# Side-chain replacements in a nanobody against a VapC family toxin

The target was a VapC family toxin of a type II toxin-antitoxin system from Actinomycetota.

Target sequence: MSLLLDTATLIWATADPSRLSPAAAAALDGADDLFVSAASAWEVATKHRLGRLPTVGRLIERWDTELERFDLGQLDIAHRHTIRAGAIDVPHHDPFDRIIAAQAEIEDMTLVANDRAFDLFPVRRLW

Starting nanobody, numbered sequentially rather than by an antibody scheme: DVQLVESGGGLVQPGGSLRLSCAASESPSRFYIDAWYRQGPGEQRELVAVIYGRGNTEYADSVKGRFTISRDNAKNMVYLLMSNLRPEDTAVYYCNRNGKEPWGQGTQVTVSS

Predicted starting complex, target first:
Amino acid sequence: MSLLLDTATLIWATADPSRLSPAAAAALDGADDLFVSAASAWEVATKHRLGRLPTVGRLIERWDTELERFDLGQLDIAHRHTIRAGAIDVPHHDPFDRIIAAQAEIEDMTLVANDRAFDLFPVRRLW
Amino acid sequence: DVQLVESGGGLVQPGGSLRLSCAASESPSRFYIDAWYRQGPGEQRELVAVIYGRGNTEYADSVKGRFTISRDNAKNMVYLLMSNLRPEDTAVYYCNRNGKEPWGQGTQVTVSS
């Protein structure tokens, strides 16, 4: 089973895994492949620059190393992902979330996310 | 909350060996980071060795080649095997998960002739 982490899940898993639900933690432990979207890299870097997420500096500075330490794959954003993200007709406007949801749909991955707003999208959500 | 209890400290001669144990109340997960730290008199607590949830390890330069961190998931134990001990390794040793409070009592290691 291939799982895609939303940005909050990535932050919690790498900084404070006690905040993961028991079901999310079990799924992440048992999954064959775990992925993080390039959209999450963009979101983390953006929010850190804006004074949100002060504790993610190491993650940003050492992105490749940190993801490797936890055996997390990097999922690139392709044109088909961004076109789909722009086209999905749901009342959720956060571009990071829309890209992540589109990638989960297109790549047939289950999205690990606490945020129920993802239920608006045609994706499977686990939490 | 995860409870971590250190044991196995003692007095050893230079060049000797000692194995520290850390009993955890919960099994590790992929994202849990277990580590040994040490604190000498009047010093700040310093990282000694790390074991990640997937089993990969990292060491401070001062202990590379002499110390080995390991984990027994069936027993919820983390170990630090210390070999070729030197007087400068004298410290209270602490185990910790993810760098979080509260810290345990630690276990004293004293290396002297």

None of these binders was made or assayed, so every structure and every effect on binding is a prediction.

## Phenylalanine 31 to methionine

Replacing the binder's phenylalanine 31 with methionine reduced predicted binding relative to the template, meaning the best design so far, here the starting nanobody. Phe31, in the CDR1 loop, had nestled among the target's Ala13, Pro17, Leu28, Phe70 and Leu72. The mutant could not be placed reliably on the target and was dropped. Methionine is hydrophobic too, but its flexible chain probably filled this nonpolar pocket less well than a flat, rigid ring.

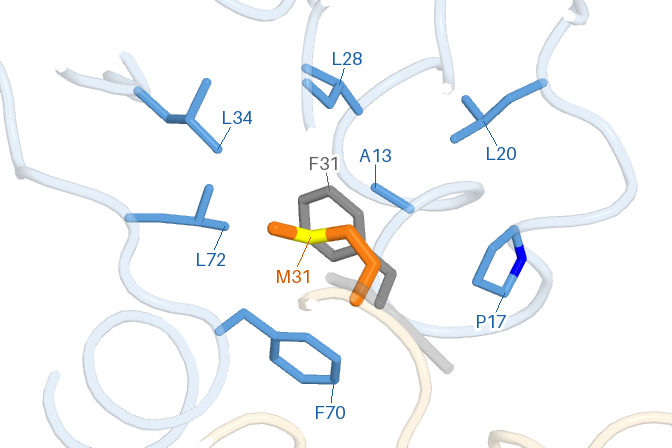
Phenylalanine 31 to methionine near the target's Pro17, Leu28 and Phe70, with the old side chain gray, the new one orange and target residues blue. The close-ups each come from a single predicted structure, whose polar contacts are dashed; the text follows the consensus of the predictions, so the two can differ.

## Glutamate 58 to alanine

The mutant with alanine in place of the binder's glutamate 58 was expected to be a weaker binder. In CDR2, Glu58 had formed a salt bridge with the target's Arg69. Alanine has neither the charge nor the reach for that pairing, which may be why the modelled complex became uncertain. Glutamate stayed.

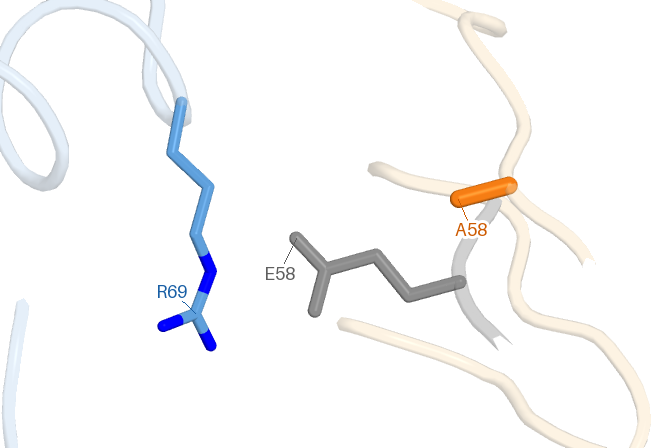
Glutamate 58 to alanine, with the target's Arg69.

## Tyrosine 52 to arginine

Changing tyrosine 52 to arginine in CDR2 was computed to be unfavorable. The binder's Tyr52 had both lain against the target's Arg69 and hydrogen-bonded to it. No dependable binding arrangement emerged for the mutant, plausibly because it traded that ring for a positive charge next to another positive charge. The template kept its tyrosine.

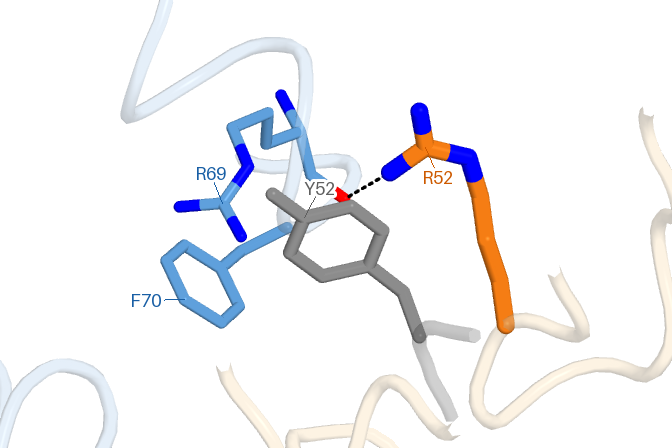
Tyrosine 52 to arginine, with the target's Arg69 and Phe70.

## Phenylalanine 31 to aspartate

With the binder's phenylalanine 31 changed to aspartate, predicted binding was reduced. The ring's contacts with the nonpolar pocket were no longer assured, since the mutant's position on the target was in doubt. Burying a carboxylate among leucines, proline and phenylalanine would strip away its water without offering a partner, a likely cost on top of losing the ring. Phe31 was retained.

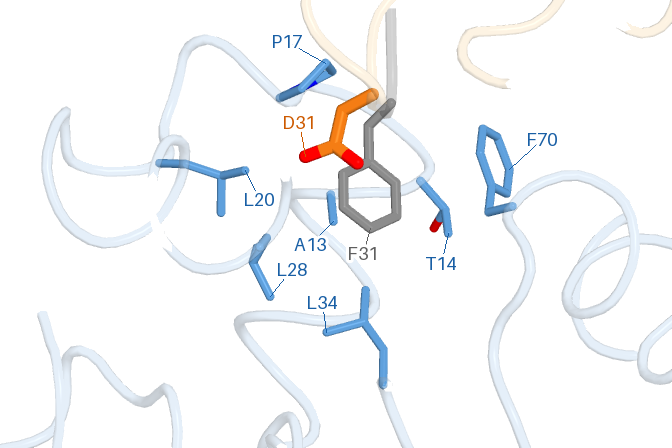
Phenylalanine 31 to aspartate, laid onto the template's pose near the target's Ala13, Pro17, Leu28 and Phe70.

## Asparagine 56 to tyrosine

Replacing asparagine 56 with tyrosine in CDR2 greatly improved predicted binding. The binder's Asn56 had only grazed the target's Arg69, whereas Tyr56 rested firmly against it. An aromatic face suits arginine, offering a broad surface for both its aliphatic stem and its flat, charged tip.

CDR1 gained contacts as well. The binder's Arg30 now packed against the target's Phe70 and hydrogen-bonded to the backbone of Asp71, while the binder's Phe31 reached the target's Thr14. The new ring may therefore have helped seat the whole interface. This mutant became the template.

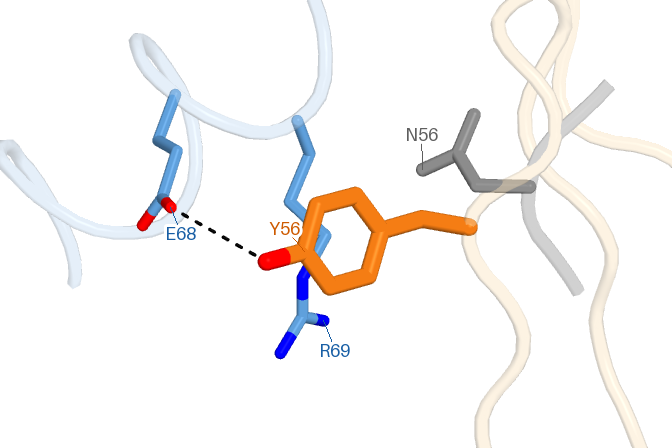
Asparagine 56 to tyrosine, with the target's Glu68 and Arg69.

## Serine 29 to threonine

Predicted binding was essentially unchanged when serine 29 in CDR1 became threonine. The binder's Ser29 had just brushed the target's Asp29, and threonine, with its extra methyl group, made fuller contact. Elsewhere, the binder's Glu58 stopped packing against the target's Arg69. The gain and loss may have offset each other, or both may have mattered little. The replacement was not carried forward.

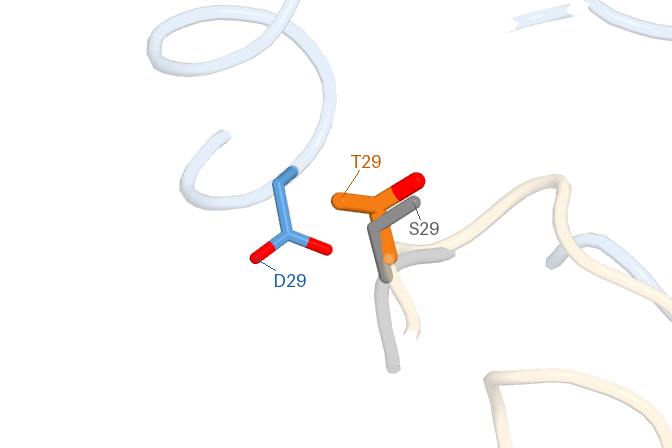
Serine 29 to threonine, with the target's Asp29.

## Tyrosine 32 to arginine

Turning tyrosine 32 into arginine gave a mutant expected to be a much weaker binder. In CDR1, Tyr32 had leaned on the target's Pro17, a common pairing of aromatic and proline rings. Arg32 found no lasting partner on the target.

Other contacts also disappeared: the binder's Arg30 no longer packed against the target's Phe70, nor its Glu58 against Arg69, and its Lys100 lost a hydrogen bond to the target's Ser18. This suggests that the tyrosine had helped steady its neighbors, and it was kept.

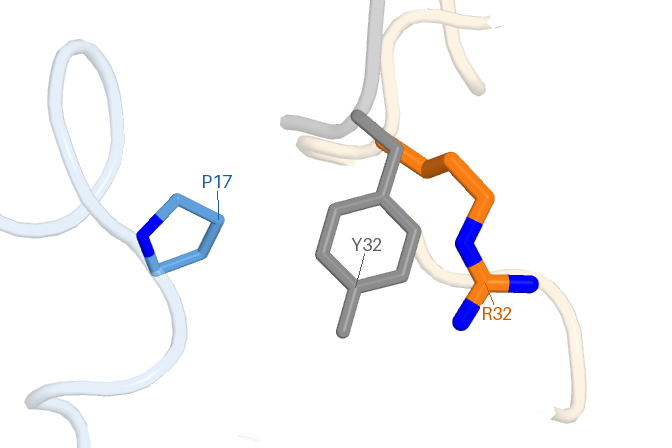
Tyrosine 32 to arginine, with the target's Pro17.

## Arginine 54 to asparagine

The replacement of arginine 54 with asparagine in CDR2 was computed to be unfavorable. In this template, the binder's Arg54 had hydrogen-bonded to the backbone of the target's Asp29. The shorter Asn54 instead bonded to the backbone of the target's Arg69, and both touched and hydrogen-bonded to Asp71.

Meanwhile the binder's Arg30 lost its hydrogen bonds to the backbone of the target's Phe70 and Asp71, along with its packing against Phe70. New local contacts apparently did not repay that loss, or the removal of a positive charge near an acidic surface. Arg54 stayed.

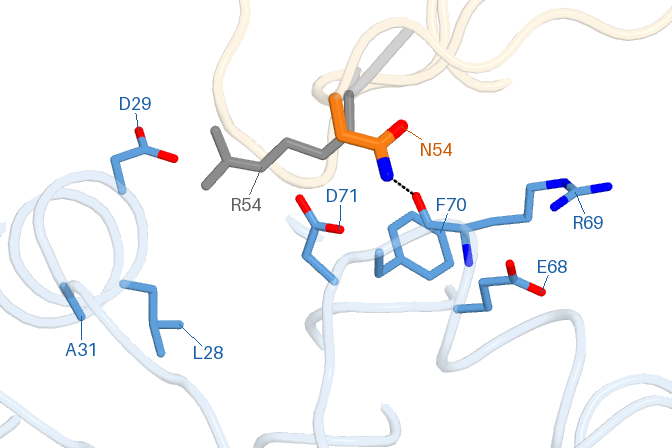
Arginine 54 to asparagine, with target residues including Asp29, Arg69 and Asp71.

## Tyrosine 56 to methionine

Exchanging the binder's tyrosine 56 for methionine reduced predicted binding. Met56 still lay against the target's Arg69 and also reached Glu68. However, the binder's Tyr52 lost a hydrogen bond to the target's Glu66, and the binder's Glu58 lost both a salt bridge to Arg62 and its packing against Arg69. A flexible chain seemingly supported this cluster less well than a ring, even while touching more of the target itself. The template was left as it was.

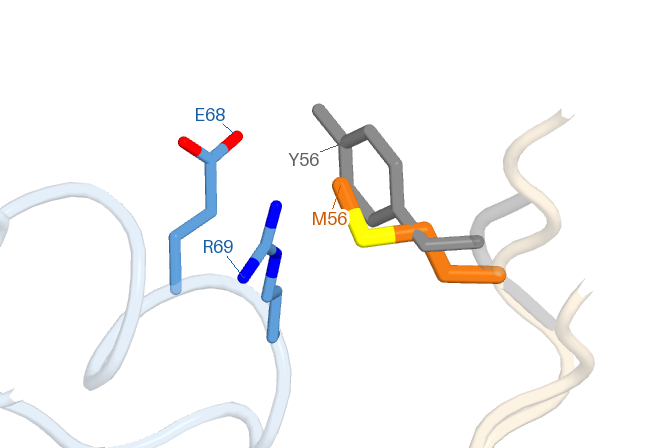
Tyrosine 56 to methionine, with the target's Glu68 and Arg69.

## Tyrosine 56 to serine

Serine in place of the binder's tyrosine 56 was computed to be strongly unfavorable. The tyrosine had covered the target's Arg69, and without it the prediction failed to settle on a trustworthy complex. Serine keeps a hydroxyl but offers almost no packing surface. Taken with asparagine and methionine, this pointed to the large aromatic ring as the useful feature, and Tyr56 remained.

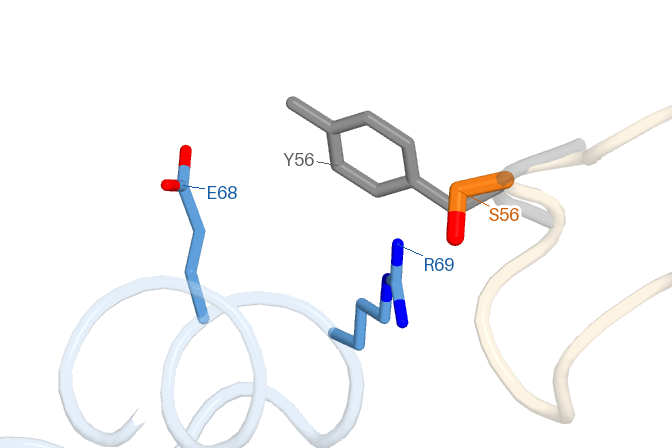
Tyrosine 56 to serine, with the target's Glu68 and Arg69.

## Lysine 100 to glutamine

Changing lysine 100 to glutamine in CDR3 left predicted binding about the same. The binder's Lys100 had packed against the target's Asp16, formed a salt bridge with it and hydrogen-bonded to Ser18. Gln100 made only glancing contact with the target's Ala15 and Asp16. Salt bridges exposed to water often contribute little, because water satisfies the charges nearly as well, and that may have applied here. The template kept lysine.

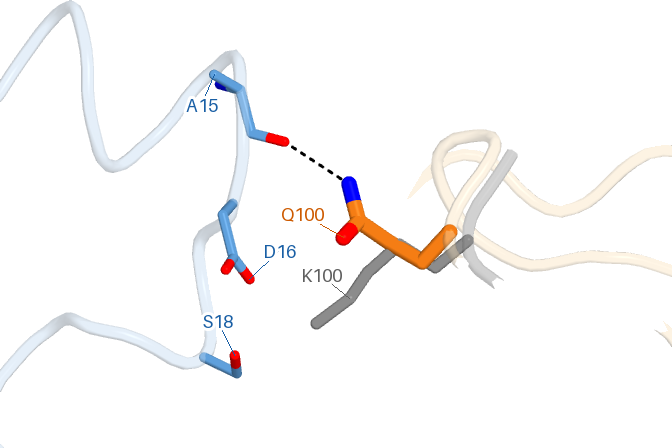
Lysine 100 to glutamine, with the target's Ala15, Asp16 and Ser18.

## Phenylalanine 31 to isoleucine

The mutant carrying isoleucine instead of the binder's phenylalanine 31 was expected to be a far weaker binder. In this template the ring contacted the target's Ala13, Thr14, Pro17, Leu28, Phe70 and Leu72, whereas the mutant had no well-defined placement. Isoleucine is shorter and branches close to the backbone, so it probably could not span the pocket. As with methionine, hydrophobicity alone seemed insufficient, and Phe31 stayed.

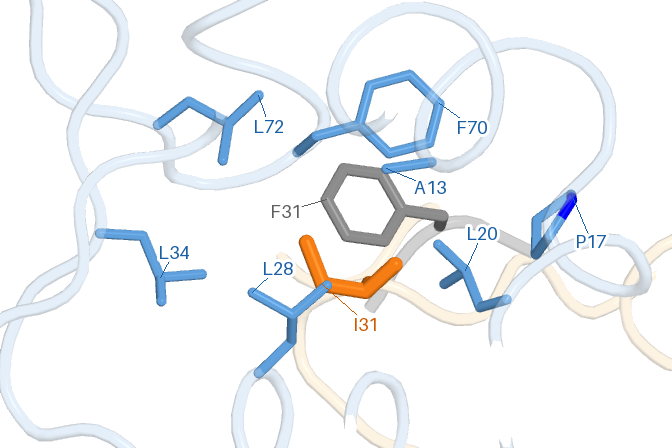
Phenylalanine 31 to isoleucine, with target residues including Pro17, Leu28, Phe70 and Leu72.

## Isoleucine 33 to tyrosine

Replacing isoleucine 33 with tyrosine in CDR1 improved predicted binding. The binder's Ile33 had touched the target's Phe70, yet Tyr33 made no persistent contact with the target. The binder's Ser29 moved into closer contact with the target's Asp29, while the binder's Phe31, Tyr52 and Glu58 lost their links to the target's Thr14, Glu66 and Arg62, respectively.

These contacts did not explain the outcome. An effect on the shape of the binder's own loops was possible but unproven. This mutant, carrying Tyr33 and Tyr56, became the template.

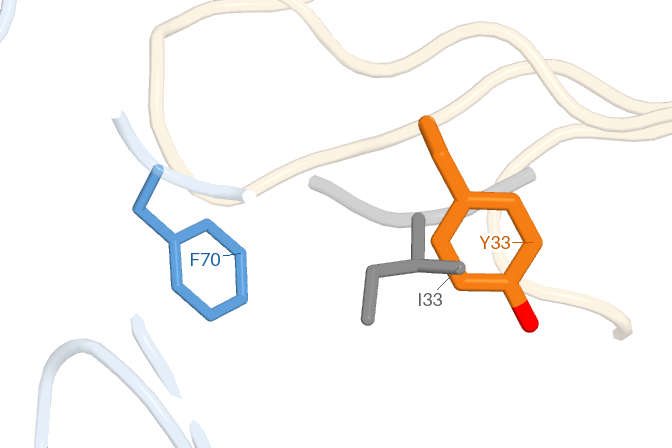
Isoleucine 33 to tyrosine, with the target's Phe70.

## Serine 29 to threonine in the Tyr33 template

In the new template, changing the binder's serine 29 to threonine was computed to be roughly neutral. Both side chains rested against the target's Asp29, and the mutant added a hydrogen bond from the binder's Tyr52 to the target's Arg69. Position 29 appeared to accept either small hydroxyl-bearing residue, and serine was kept.

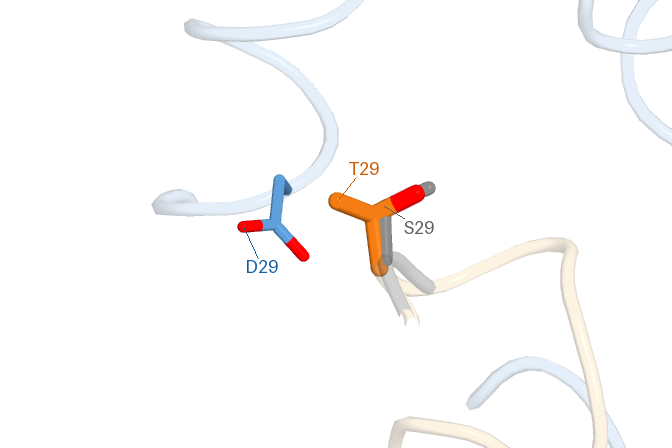
Serine 29 to threonine in the Tyr33 template, with the target's Asp29.

## Arginine 30 to tyrosine

Predicted binding was sharply reduced when arginine 30 in CDR1 was replaced with tyrosine. The binder's Arg30 had hydrogen-bonded to the backbone of the target's Leu28, Ala31, Phe70 and Asp71. It had also formed a salt bridge with Asp71 and packed against Leu34 and Phe70, while its own backbone bonded to the target's Asp29.

The mutant yielded no convincing complex. Arginine's guanidinium group can donate hydrogen bonds in several directions at once, which suits a cluster of backbone carbonyls. A neutral ring with a lone hydroxyl presumably could not substitute, and Arg30 was retained.

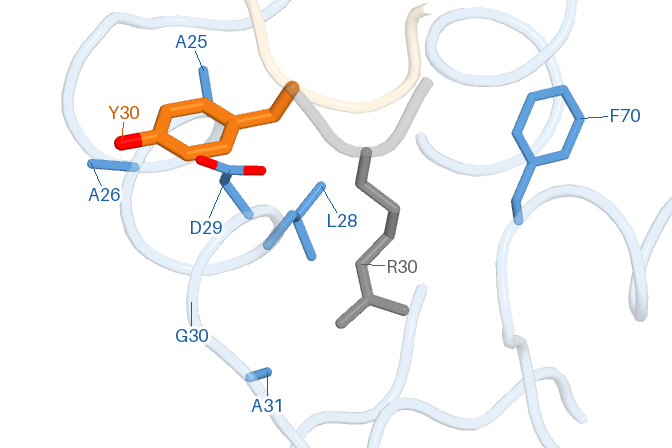
Arginine 30 to tyrosine, laid onto the template's pose near the target's Leu28, Asp29, Ala31 and Phe70.

## Tyrosine 52 to arginine in the Tyr33 template

Changing the binder's tyrosine 52 to arginine in this template was computed to be highly unfavorable. Here Tyr52 had packed against the target's Arg69 and Phe70, and once again the arginine mutant's placement was unreliable. The tyrosine had no hydrogen bond to Arg69 in this template, so lost ring packing and charge repulsion were the likelier causes. Tyr52 stayed.

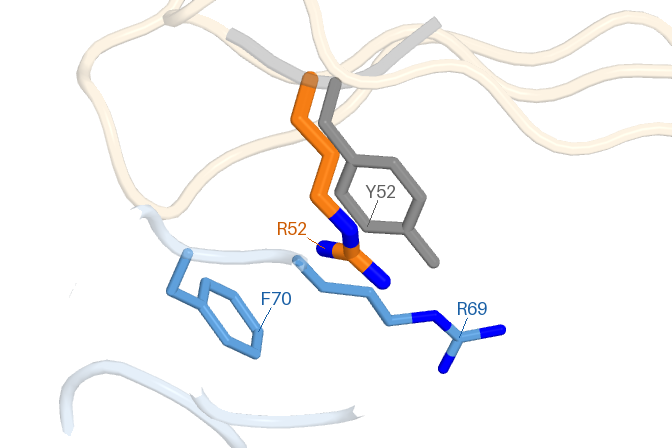
Tyrosine 52 to arginine in the Tyr33 template, with the target's Arg69 and Phe70.

## Proline 28 to isoleucine

With proline 28 changed to isoleucine in CDR1, the mutant was expected to be a stronger binder. The binder's Pro28 had no consistent contact with the target, and Ile28 only skimmed the target's Asp29. The binder's Tyr52 gained a hydrogen bond to the target's Arg69, while its Ser29 stopped packing against Asp29.

That hydrogen bond had also appeared in the neutral Thr29 mutant, so the contacts gave no clear explanation. Removing proline's backbone constraint may have let the loop sit more comfortably. The replacement was kept.

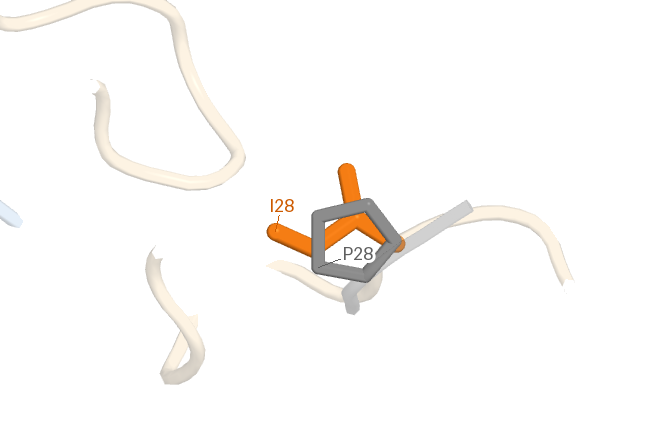
Proline 28 to isoleucine, with no target residue close enough to be drawn.

## The resulting design and what the target wants

The best design combined three replacements: asparagine 56 to tyrosine, isoleucine 33 to tyrosine and proline 28 to isoleucine. Its predicted binding was greatly improved over the starting nanobody, and its interface was modelled with confidence.

Final sequence: DVQLVESGGGLVQPGGSLRLSCAASESISRFYYDAWYRQGPGEQRELVAVIYGRGYTEYADSVKGRFTISRDNAKNMVYLLMSNLRPEDTAVYYCNRNGKEPWGQGTQVTVSS

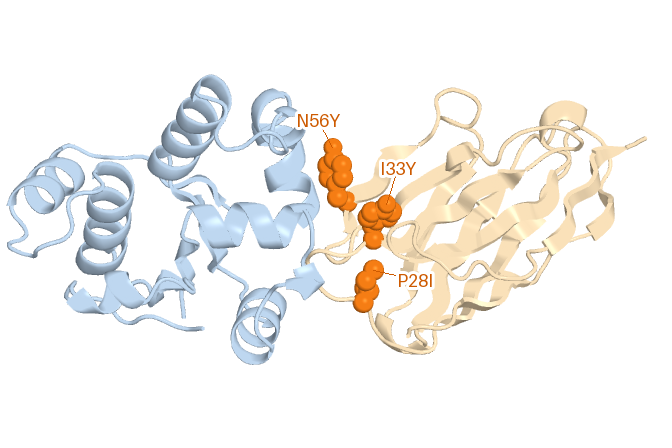
The whole final complex, with the target pale blue, the binder pale orange and the side chains that differ from the start as orange spheres.

In CDR1, the predictions favored arginine at binder position 30, to bond with the target's backbone and pair with Asp71. They favored phenylalanine at 31, to fill the pocket lined by the target's Ala13, Pro17, Leu28, Phe70 and Leu72, and tyrosine at 32, to rest on Pro17.

In CDR2, they favored surrounding the target's Arg69 with tyrosines at binder positions 52 and 56 and a glutamate at 58. Arginine was preferred at 54, where it ended up forming salt bridges with the target's Asp32 and Asp71. The binder's Tyr33 and Ile28 were also favored, perhaps indirectly, while positions 29 and 100 tolerated the modest replacements tried.

The predictions argued against trading the rings at binder positions 31, 32, 52 and 56 for small, flexible, branched or charged side chains, and against removing the charges at 30, 54 and 58. Above all, they favored aromatic rings on the target's nonpolar pocket and on Arg69, with the hydrogen-bond network of the binder's Arg30 left intact.